Interviewer: The most distinctive residue of this site is a glutamate on one of the target's helices, facing a cluster of arginine and tyrosine side chains from a 63-residue minibinder. The target is NADH-quinone oxidoreductase subunit C.

Its sequence is: MLNLQPLLDQFQATTSQFRDNVRVVVAADKAHALLTTLKEQHGFDMLVDITAVDYLEYEGATDRFGVVYCVLSTETGERLVVKTHVNEPNPTLPTATNLWRGADWMEREVFDMFGITFAGHPDLRRILMPEEFTSYPLRKDYPLKGRGERHNFPVITRSES

The starting binder is: GLYRADYDTYEEYLRDLKEEIKEDIISEYNYLYYDNGGRPSYPQVRLLLRMIAAYEQVEDLLQ

A model of the two together, with the target as the first chain:
Amino acid sequence: MLNLQPLLDQFQATTSQFRDNVRVVVAADKAHALLTTLKEQHGFDMLVDITAVDYLEYEGATDRFGVVYCVLSTETGERLVVKTHVNEPNPTLPTATNLWRGADWMEREVFDMFGITFAGHPDLRRILMPEEFTSYPLRKDYPLKGRGERHNFPVITRSES
Amino acid sequence: GLYRADYDTYEEYLRDLKEEIKEDIISEYNYLYYDNGGRPSYPQVRLLLRMIAAYEQVEDLLQ
């Protein structure tokens, strides 16, 4: 079991409780260094998920977006959740594609759905919505019926064909 | 699921994990695009993409 306290001290990070799980919360400008340390020094060799939360209209929220990384050690089975925050007008984080290949399309998904960009990503473009689509459908200020767009996702070709 | 502790070597664990993920990808893809009317929801597409990413990362670990 990883002892979090040295990481919290090094990166001026805190913990928060979420559904019986502890999350490490870190400022955006320290998030990539924390993730790098987890991969290179603590064996978190697999990225399970990158997701985002739009806090628009949350009471007490001081940030517009949370960005959440779930990482895993394949050797120990240990999981860790790292959360950071980014804001408009240009919500941006350094890419994690240099750490985990799985970040490639997960960052594209977050970009596609929320408009959060990942600096240094080799090919940051929409993956689910058409390139002409100018809205971000998981933002809370997105209309319920959309803007005349359909929510049909493109067919994913099989990797073996 | 598969657990690392049930294997004598890390490589054996990863090879079985890779094959399990592949079978799950194929099953989910066929369900979503051939059995489910070809109109998967966003959460369904999201899950499939995570499974593919996991497969690729296990491949990288086996290199």

How do they meet?

Designer: The binder's second helix runs from that glutamate, target Glu109, past target Asp49 and Trp105 to Arg101. Its first helix reaches the target loop carrying Thr74 and Glu75. All structures and outcomes here are computed predictions, not measurements. Each variant is compared with the incumbent, the best design so far.

Interviewer: Take Tyr42Phe with Arg50His. Tyr42 hydrogen-bonds to target Glu109 and rests against Met113, Leu128, Leu138 and Phe153. Arg50 forms salt bridges with target Asp49 and Glu109, bonds to the target's Ile50 backbone and touches its Met106. How does predicted recognition change?

Designer: It worsens, and the binder shifts. Phe42 only grazes target Glu109, while His50 hydrogen-bonds to target Asp49 and lies against Trp105. Losing the hydroxyl and the long cation probably leaves Glu109 poorly paired, though their effects can't be separated.

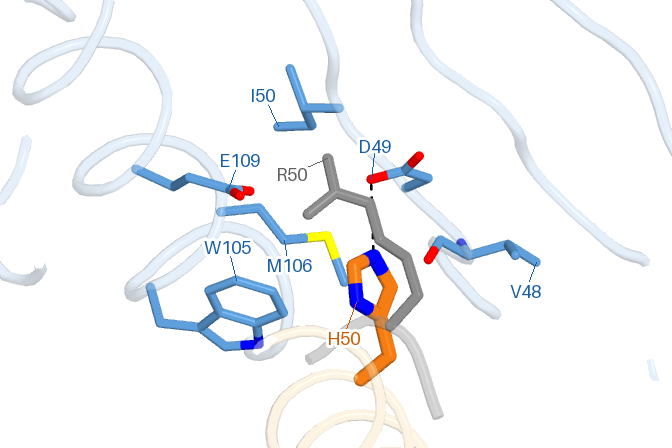
Arg50His near target Asp49, Trp105 and Glu109, with the old side chain gray, the new one orange and target residues blue. Throughout, dashed lines are the polar contacts of just the one model drawn; some don't hold up in repeat predictions, and the text doesn't count them.

Interviewer: Leu14 just brushes target Thr74, and Ala53 brushes target Gly102 and Met106. Do Leu14Asn and Ala53Tyr give better predicted affinity?

Designer: No, far poorer, and the model finds no reliable arrangement for the complex. There may be no room for a ring against the target helix, but Leu14Asn could also contribute.

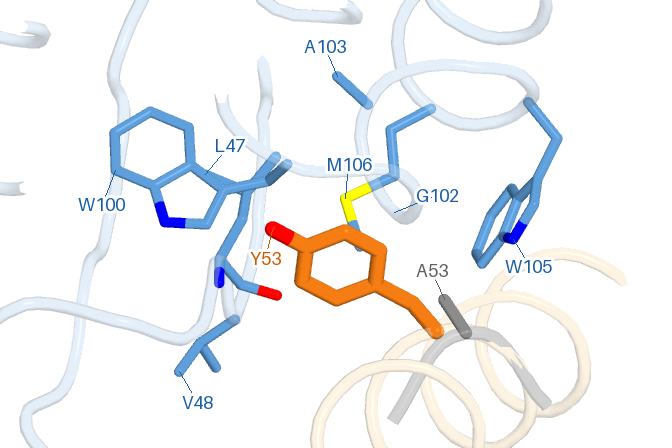
Ala53Tyr overlaid on the earlier design's pose, near target Gly102, Trp105 and Met106.

Interviewer: Next are Arg50Ile, at the arginine bridging the target's acids, and Leu61Arg, where leucine rests on target Asp45. Which is predicted to bind more strongly, variant or incumbent?

Designer: The incumbent. The binder's Ile50 lies against target Trp105, without the salt bridges. Arg61 gains one to target Asp45, which apparently can't make up for that loss.

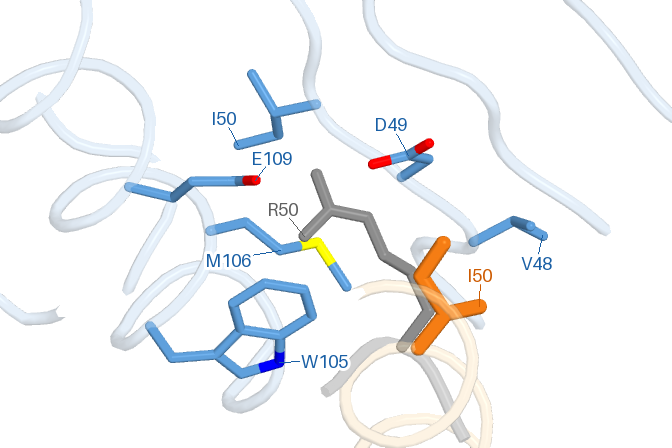
Arg50Ile near target Asp49, Trp105 and Glu109.

Interviewer: Tyr42Arg replaces the ring between target Glu109 and the nearby leucines, and Leu61Met changes the contact with target Asp45. Is the binder expected to stick better?

Designer: No, predicted binding is worse, and the pose moves. Arg42 touches only target Met113, although Met61 extends to target Met46 and Thr74. A plausible reading is that tyrosine suits this partly greasy spot by offering both a ring and a hydroxyl.

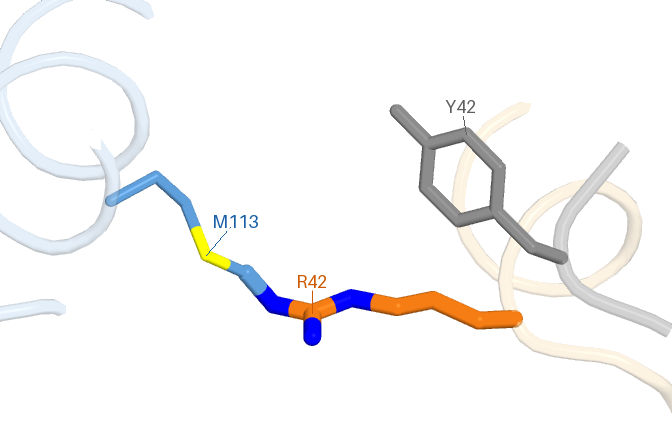
Tyr42Arg beside target Met113, with the old binder overlaid on the new pose.

Interviewer: Arg46 pairs with target Asp49 and Glu109 and hydrogen-bonds to Thr51 and the Ile50 backbone. Glu56 contacts target Arg101, bonding through its own backbone. Is predicted binding better after Arg46Leu and Glu56Asp, or not?

Designer: It's far worse, with no dependable placement of the binder. Leucine can supply none of Arg46's polar bonds, which makes it the likelier cause, but the shorter acid isn't cleared.

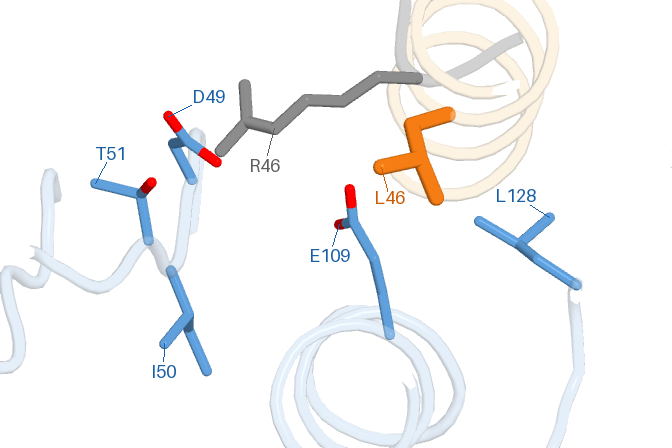
Arg46Leu overlaid on the earlier design's pose, near target Asp49, Thr51 and Glu109.

Interviewer: Tyr13 grazes target Thr74, and Ala53 sits by target Gly102. Do Tyr13Asn and Ala53Glu help or hurt in the model?

Designer: They hurt badly, and again no trustworthy pose emerges. Both larger residues at binder position 53 accompany this result, suggesting a tight space, although each comes with another substitution.

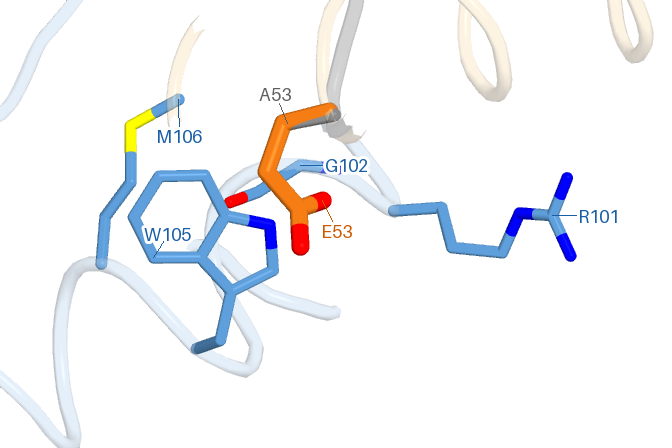
Ala53Glu overlaid on the earlier design's pose, near target Arg101, Gly102 and Met106.

Interviewer: Leu49 lies against target Trp105 and Ile156. What does Leu49Ile alone do to predicted recognition?

Designer: It improves, and this variant becomes the incumbent. Ile49 keeps the same partners, and the binder's Tyr13 settles against target Thr74. The different branching may fit the tryptophan better, but the contacts don't really explain the gain.

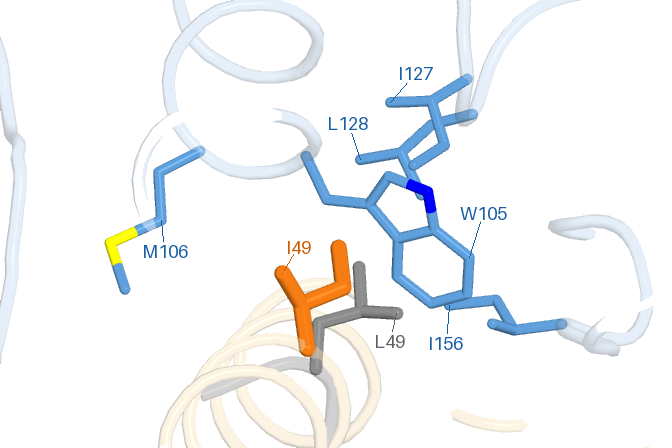
Leu49Ile near target Trp105, Leu128 and Ile156.

Interviewer: Tyr33Phe changes a contact with target Val155, and Arg46Phe replaces an arginine paired with target Asp49 and Glu109. Is predicted affinity better than the incumbent's?

Designer: No, poorer. Phe33 has no lasting contact, and Phe46 rests on target Glu109, Met113 and Leu128. The pose shifts, and the binder's Tyr42 loses its bond to Glu109. Nonpolar contact seems a poor replacement for charge pairing here.

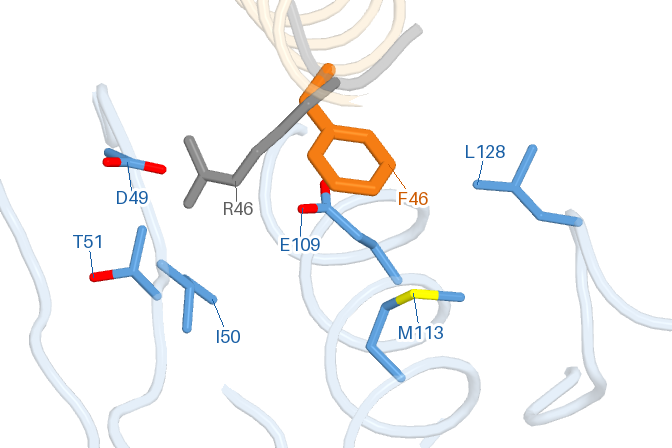
Arg46Phe near target Asp49, Glu109, Met113 and Leu128.

Interviewer: Val45 touches target Phe153 and Ile156, while Arg50 bridges the target's acids. How do Val45His and Arg50Asn rank against the incumbent?

Designer: The incumbent is predicted to bind far more strongly, and the variant can't be placed with confidence. Asparagine lacks arginine's reach and charge, and histidine may crowd a nonpolar contact. Either could be responsible.

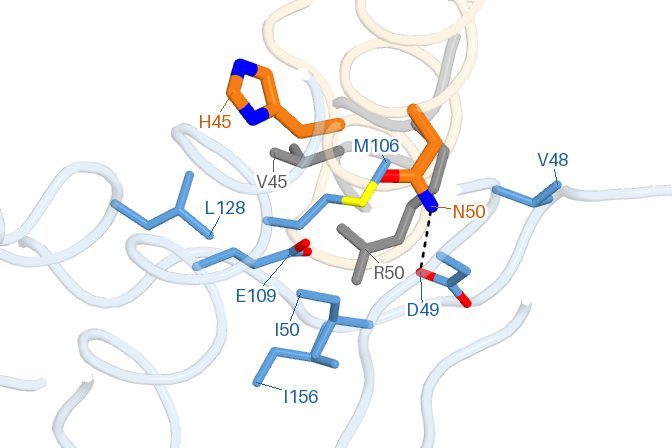
Arg50Asn and Val45His near target Asp49, Glu109, Leu128 and Ile156.

Interviewer: Tyr10 hydrogen-bonds to target Asp45 and Thr74 and leans on Glu75, and Tyr29 touches target Val155. Should Tyr10Arg with Tyr29Ile make the binder stick better?

Designer: Yes, predicted binding improves, and both carry forward. Arg10 forms salt bridges with target Asp45 and Glu75 and retains a bond to Thr74, while Ile29 makes no regular contact. The binder's Arg4 also engages target Glu75 and Thr76. Matching positive charge to this acidic patch is the likely benefit, though Tyr10Arg isn't isolated.

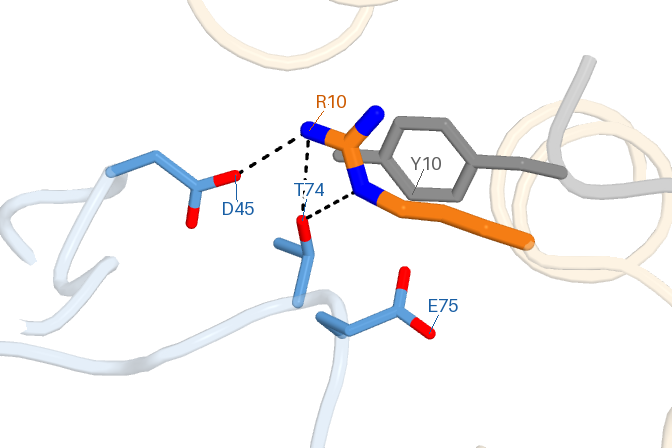
Tyr10Arg near target Asp45, Thr74 and Glu75.

Interviewer: Glu28 has no persistent contact with the target. Is modelled binding better after Glu28Gln?

Designer: It's essentially unchanged, so the incumbent stays. Gln28 is equally uninvolved, and the binder's Arg4 slips off target Thr76 at no evident cost. This charge seems to matter little.

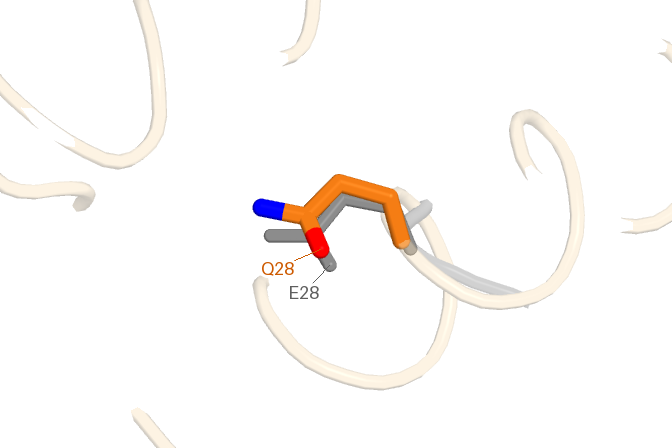
Glu28Gln, with no target residue close enough to draw.

Interviewer: Leu14 now rests on target Thr74, and Val58 on target Met46. Do Leu14Phe and Val58Ile help or hurt?

Designer: They hurt predicted binding. Both keep their partners, but the binder's Arg4 loses its packing on target Glu75 and Thr76 and its bond to the Glu75 backbone. The added bulk may nudge the binder away from that loop.

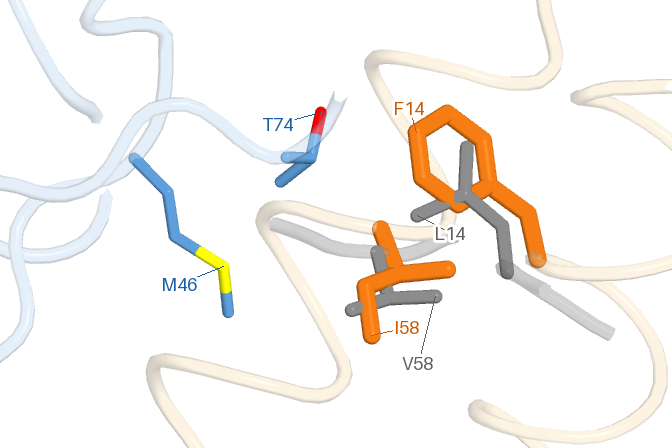
Leu14Phe and Val58Ile near target Thr74 and Met46.

Interviewer: Arg4 holds target Glu75 by side chain and backbone and touches Thr76, while Glu56 rests on target Arg101. How do Arg4His and Glu56Asn alter predicted recognition?

Designer: It worsens. His4 makes no sustained contact, and the binder's Leu14 leaves target Thr74. Asn56 stays on target Arg101 and bonds through its backbone. Histidine is probably too short and too weakly charged to hold the loop, though removing an acid near Arg101 may also cost something.

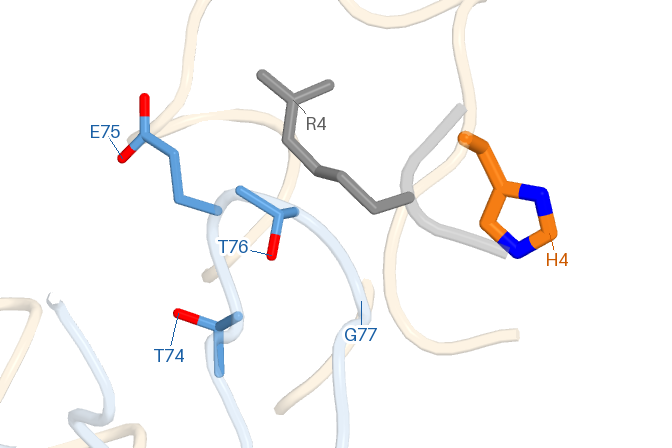
Arg4His near target Thr74, Glu75, Thr76 and Gly77.

Interviewer: Arg10 pairs with target Asp45 and Glu75, and Leu14 covers target Thr74. Do Arg10Gln and Leu14Asn give better predicted affinity?

Designer: No, poorer. Gln10 hydrogen-bonds to target Thr74 but forms no salt bridges, and Asn14 hardly reaches that threonine. The binder's Arg4 loses its salt bridge too. This suggests that neutral hydrogen bonding isn't enough at the loop.

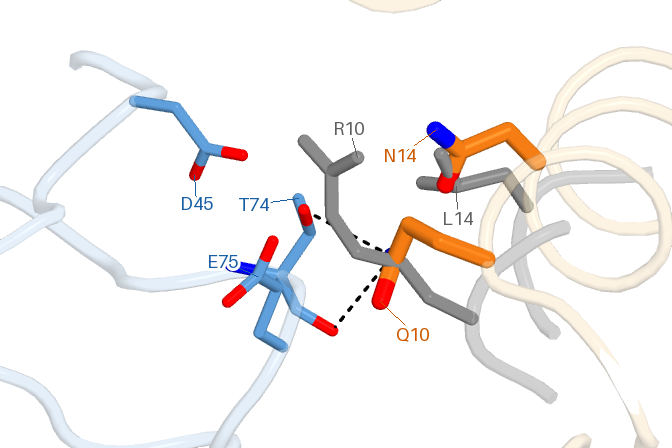
Arg10Gln and Leu14Asn near target Asp45, Thr74 and Glu75.

Interviewer: Neither Glu20 nor Glu59 regularly touches the target. Rank Glu20Asp with Glu59Val against the incumbent.

Designer: The variant appears stronger in the prediction and takes over as incumbent. Both new residues stay clear of the target, and the binder's Arg4 adds a contact with target Gly77. Shedding negative charge could suit an acidic site, but the contacts offer no clear explanation.

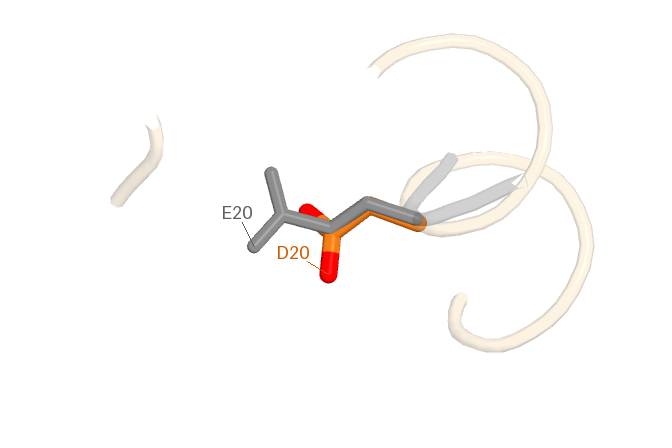
Glu20Asp, with no target residue close enough to draw.

Interviewer: Ala5 and Ile21 also lack steady contact with the target. Are Ala5Glu and Ile21Thr expected to make the binder stick better?

Designer: No, predicted binding stays roughly where it is, and neither is kept. The new residues don't engage the target either, which probably explains the tolerance.

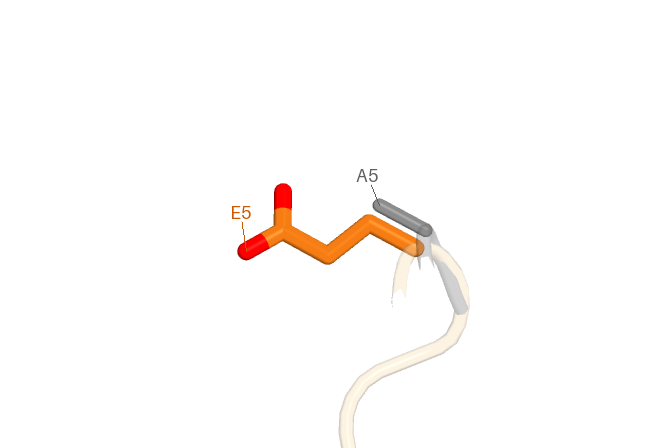
Ala5Glu, with no target residue close enough to draw.

Interviewer: Glu11 has no regular target partner, and Val45 now lies against target Leu128. Is predicted binding better after Glu11Arg and Val45Ala, or not?

Designer: It's worse. Arg11 finds no partner, and Ala45 only skims target Leu128. The binder's Ile49 picks up target Ile127, but its Arg4 loses bonds to the target backbone at Thr74 and Glu75. Either the smaller side chain or the extra cation beside binder Arg10 might be at fault.

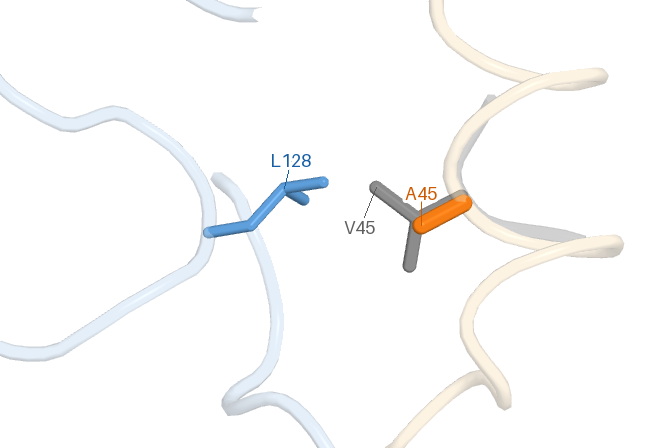
Val45Ala beside target Leu128.

Interviewer: Tyr3, in the binder's opening loop, makes no lasting target contact. Does Tyr3Arg help or hurt?

Designer: Neither, by the prediction, so it isn't kept. Arg3 remains unpaired. Positive charge apparently does little merely by being added.

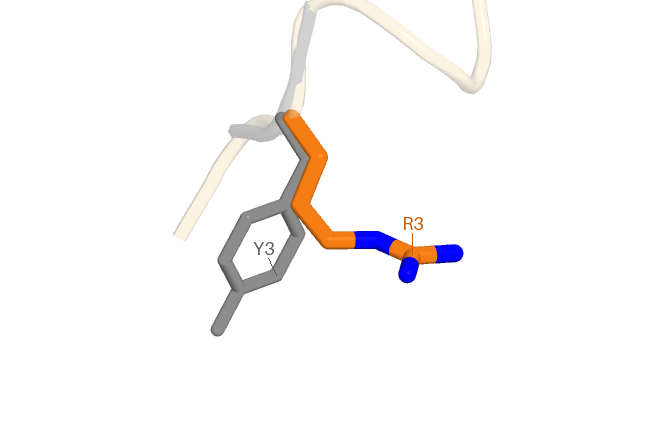
Tyr3Arg, with no target residue close enough to draw.

Interviewer: Now combine Ala5Glu, away from the interface, with Val45Ala, at the contact with target Leu128. How does predicted recognition change?

Designer: It's about the same, and the incumbent stands. Ala45 again skims target Leu128 while the binder's Ile49 reaches target Ile127, perhaps compensating. Since alanine is tolerated here, Glu11Arg becomes the likelier source of the earlier loss.

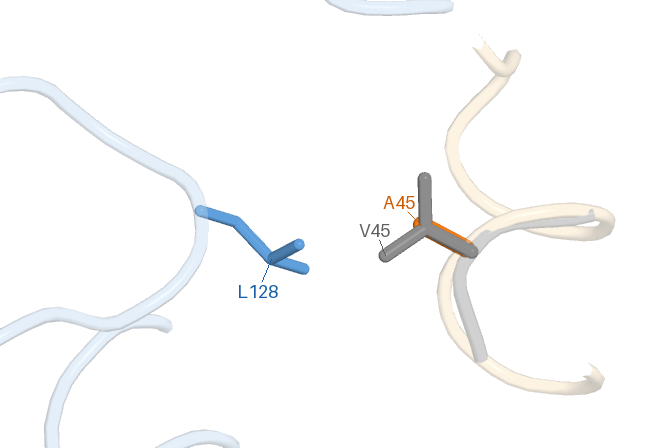
Val45Ala next to target Leu128.

Interviewer: Which design comes out best overall?

Designer: The one carrying Tyr10Arg, Glu20Asp, Tyr29Ile, Leu49Ile and Glu59Val. It is predicted to bind far better than the start, with a confidently modelled interface.

Its sequence is: GLYRADYDTREEYLRDLKEDIKEDIISEINYLYYDNGGRPSYPQVRLLIRMIAAYEQVVDLLQ

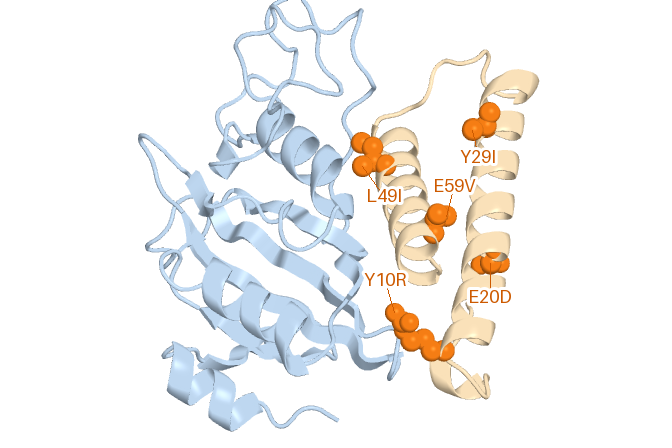
The final complex, with the target pale blue, the binder pale orange and side chains that differ from the start as orange spheres.

Interviewer: What does this target want from a binder?

Designer: The predictions favor long, positive side chains at two acidic patches: binder Arg46 and Arg50 facing target Asp49 and Glu109, and binder Arg4 and Arg10 facing the area around target Glu75 and Asp45. They also favor tyrosine at binder position 42, bonding to target Glu109 while covering Met113 and Leu128.

Between the patches, they favor isoleucine at binder position 49 against target Trp105, and a small residue at 53 against target Gly102. The binder's Leu14 and Val58 provide modest nonpolar contacts, its Gln57 bonds to the target's Leu47 backbone, and its Asp60 pairs with target Arg101, though those last two are never varied.

The predictions argue against replacing those arginines with neutral or shorter residues, enlarging Ala53, or adding bulk at binder positions 14 and 58 together. Most of that evidence comes from paired substitutions, so it is firmer about these patterns than about any single residue.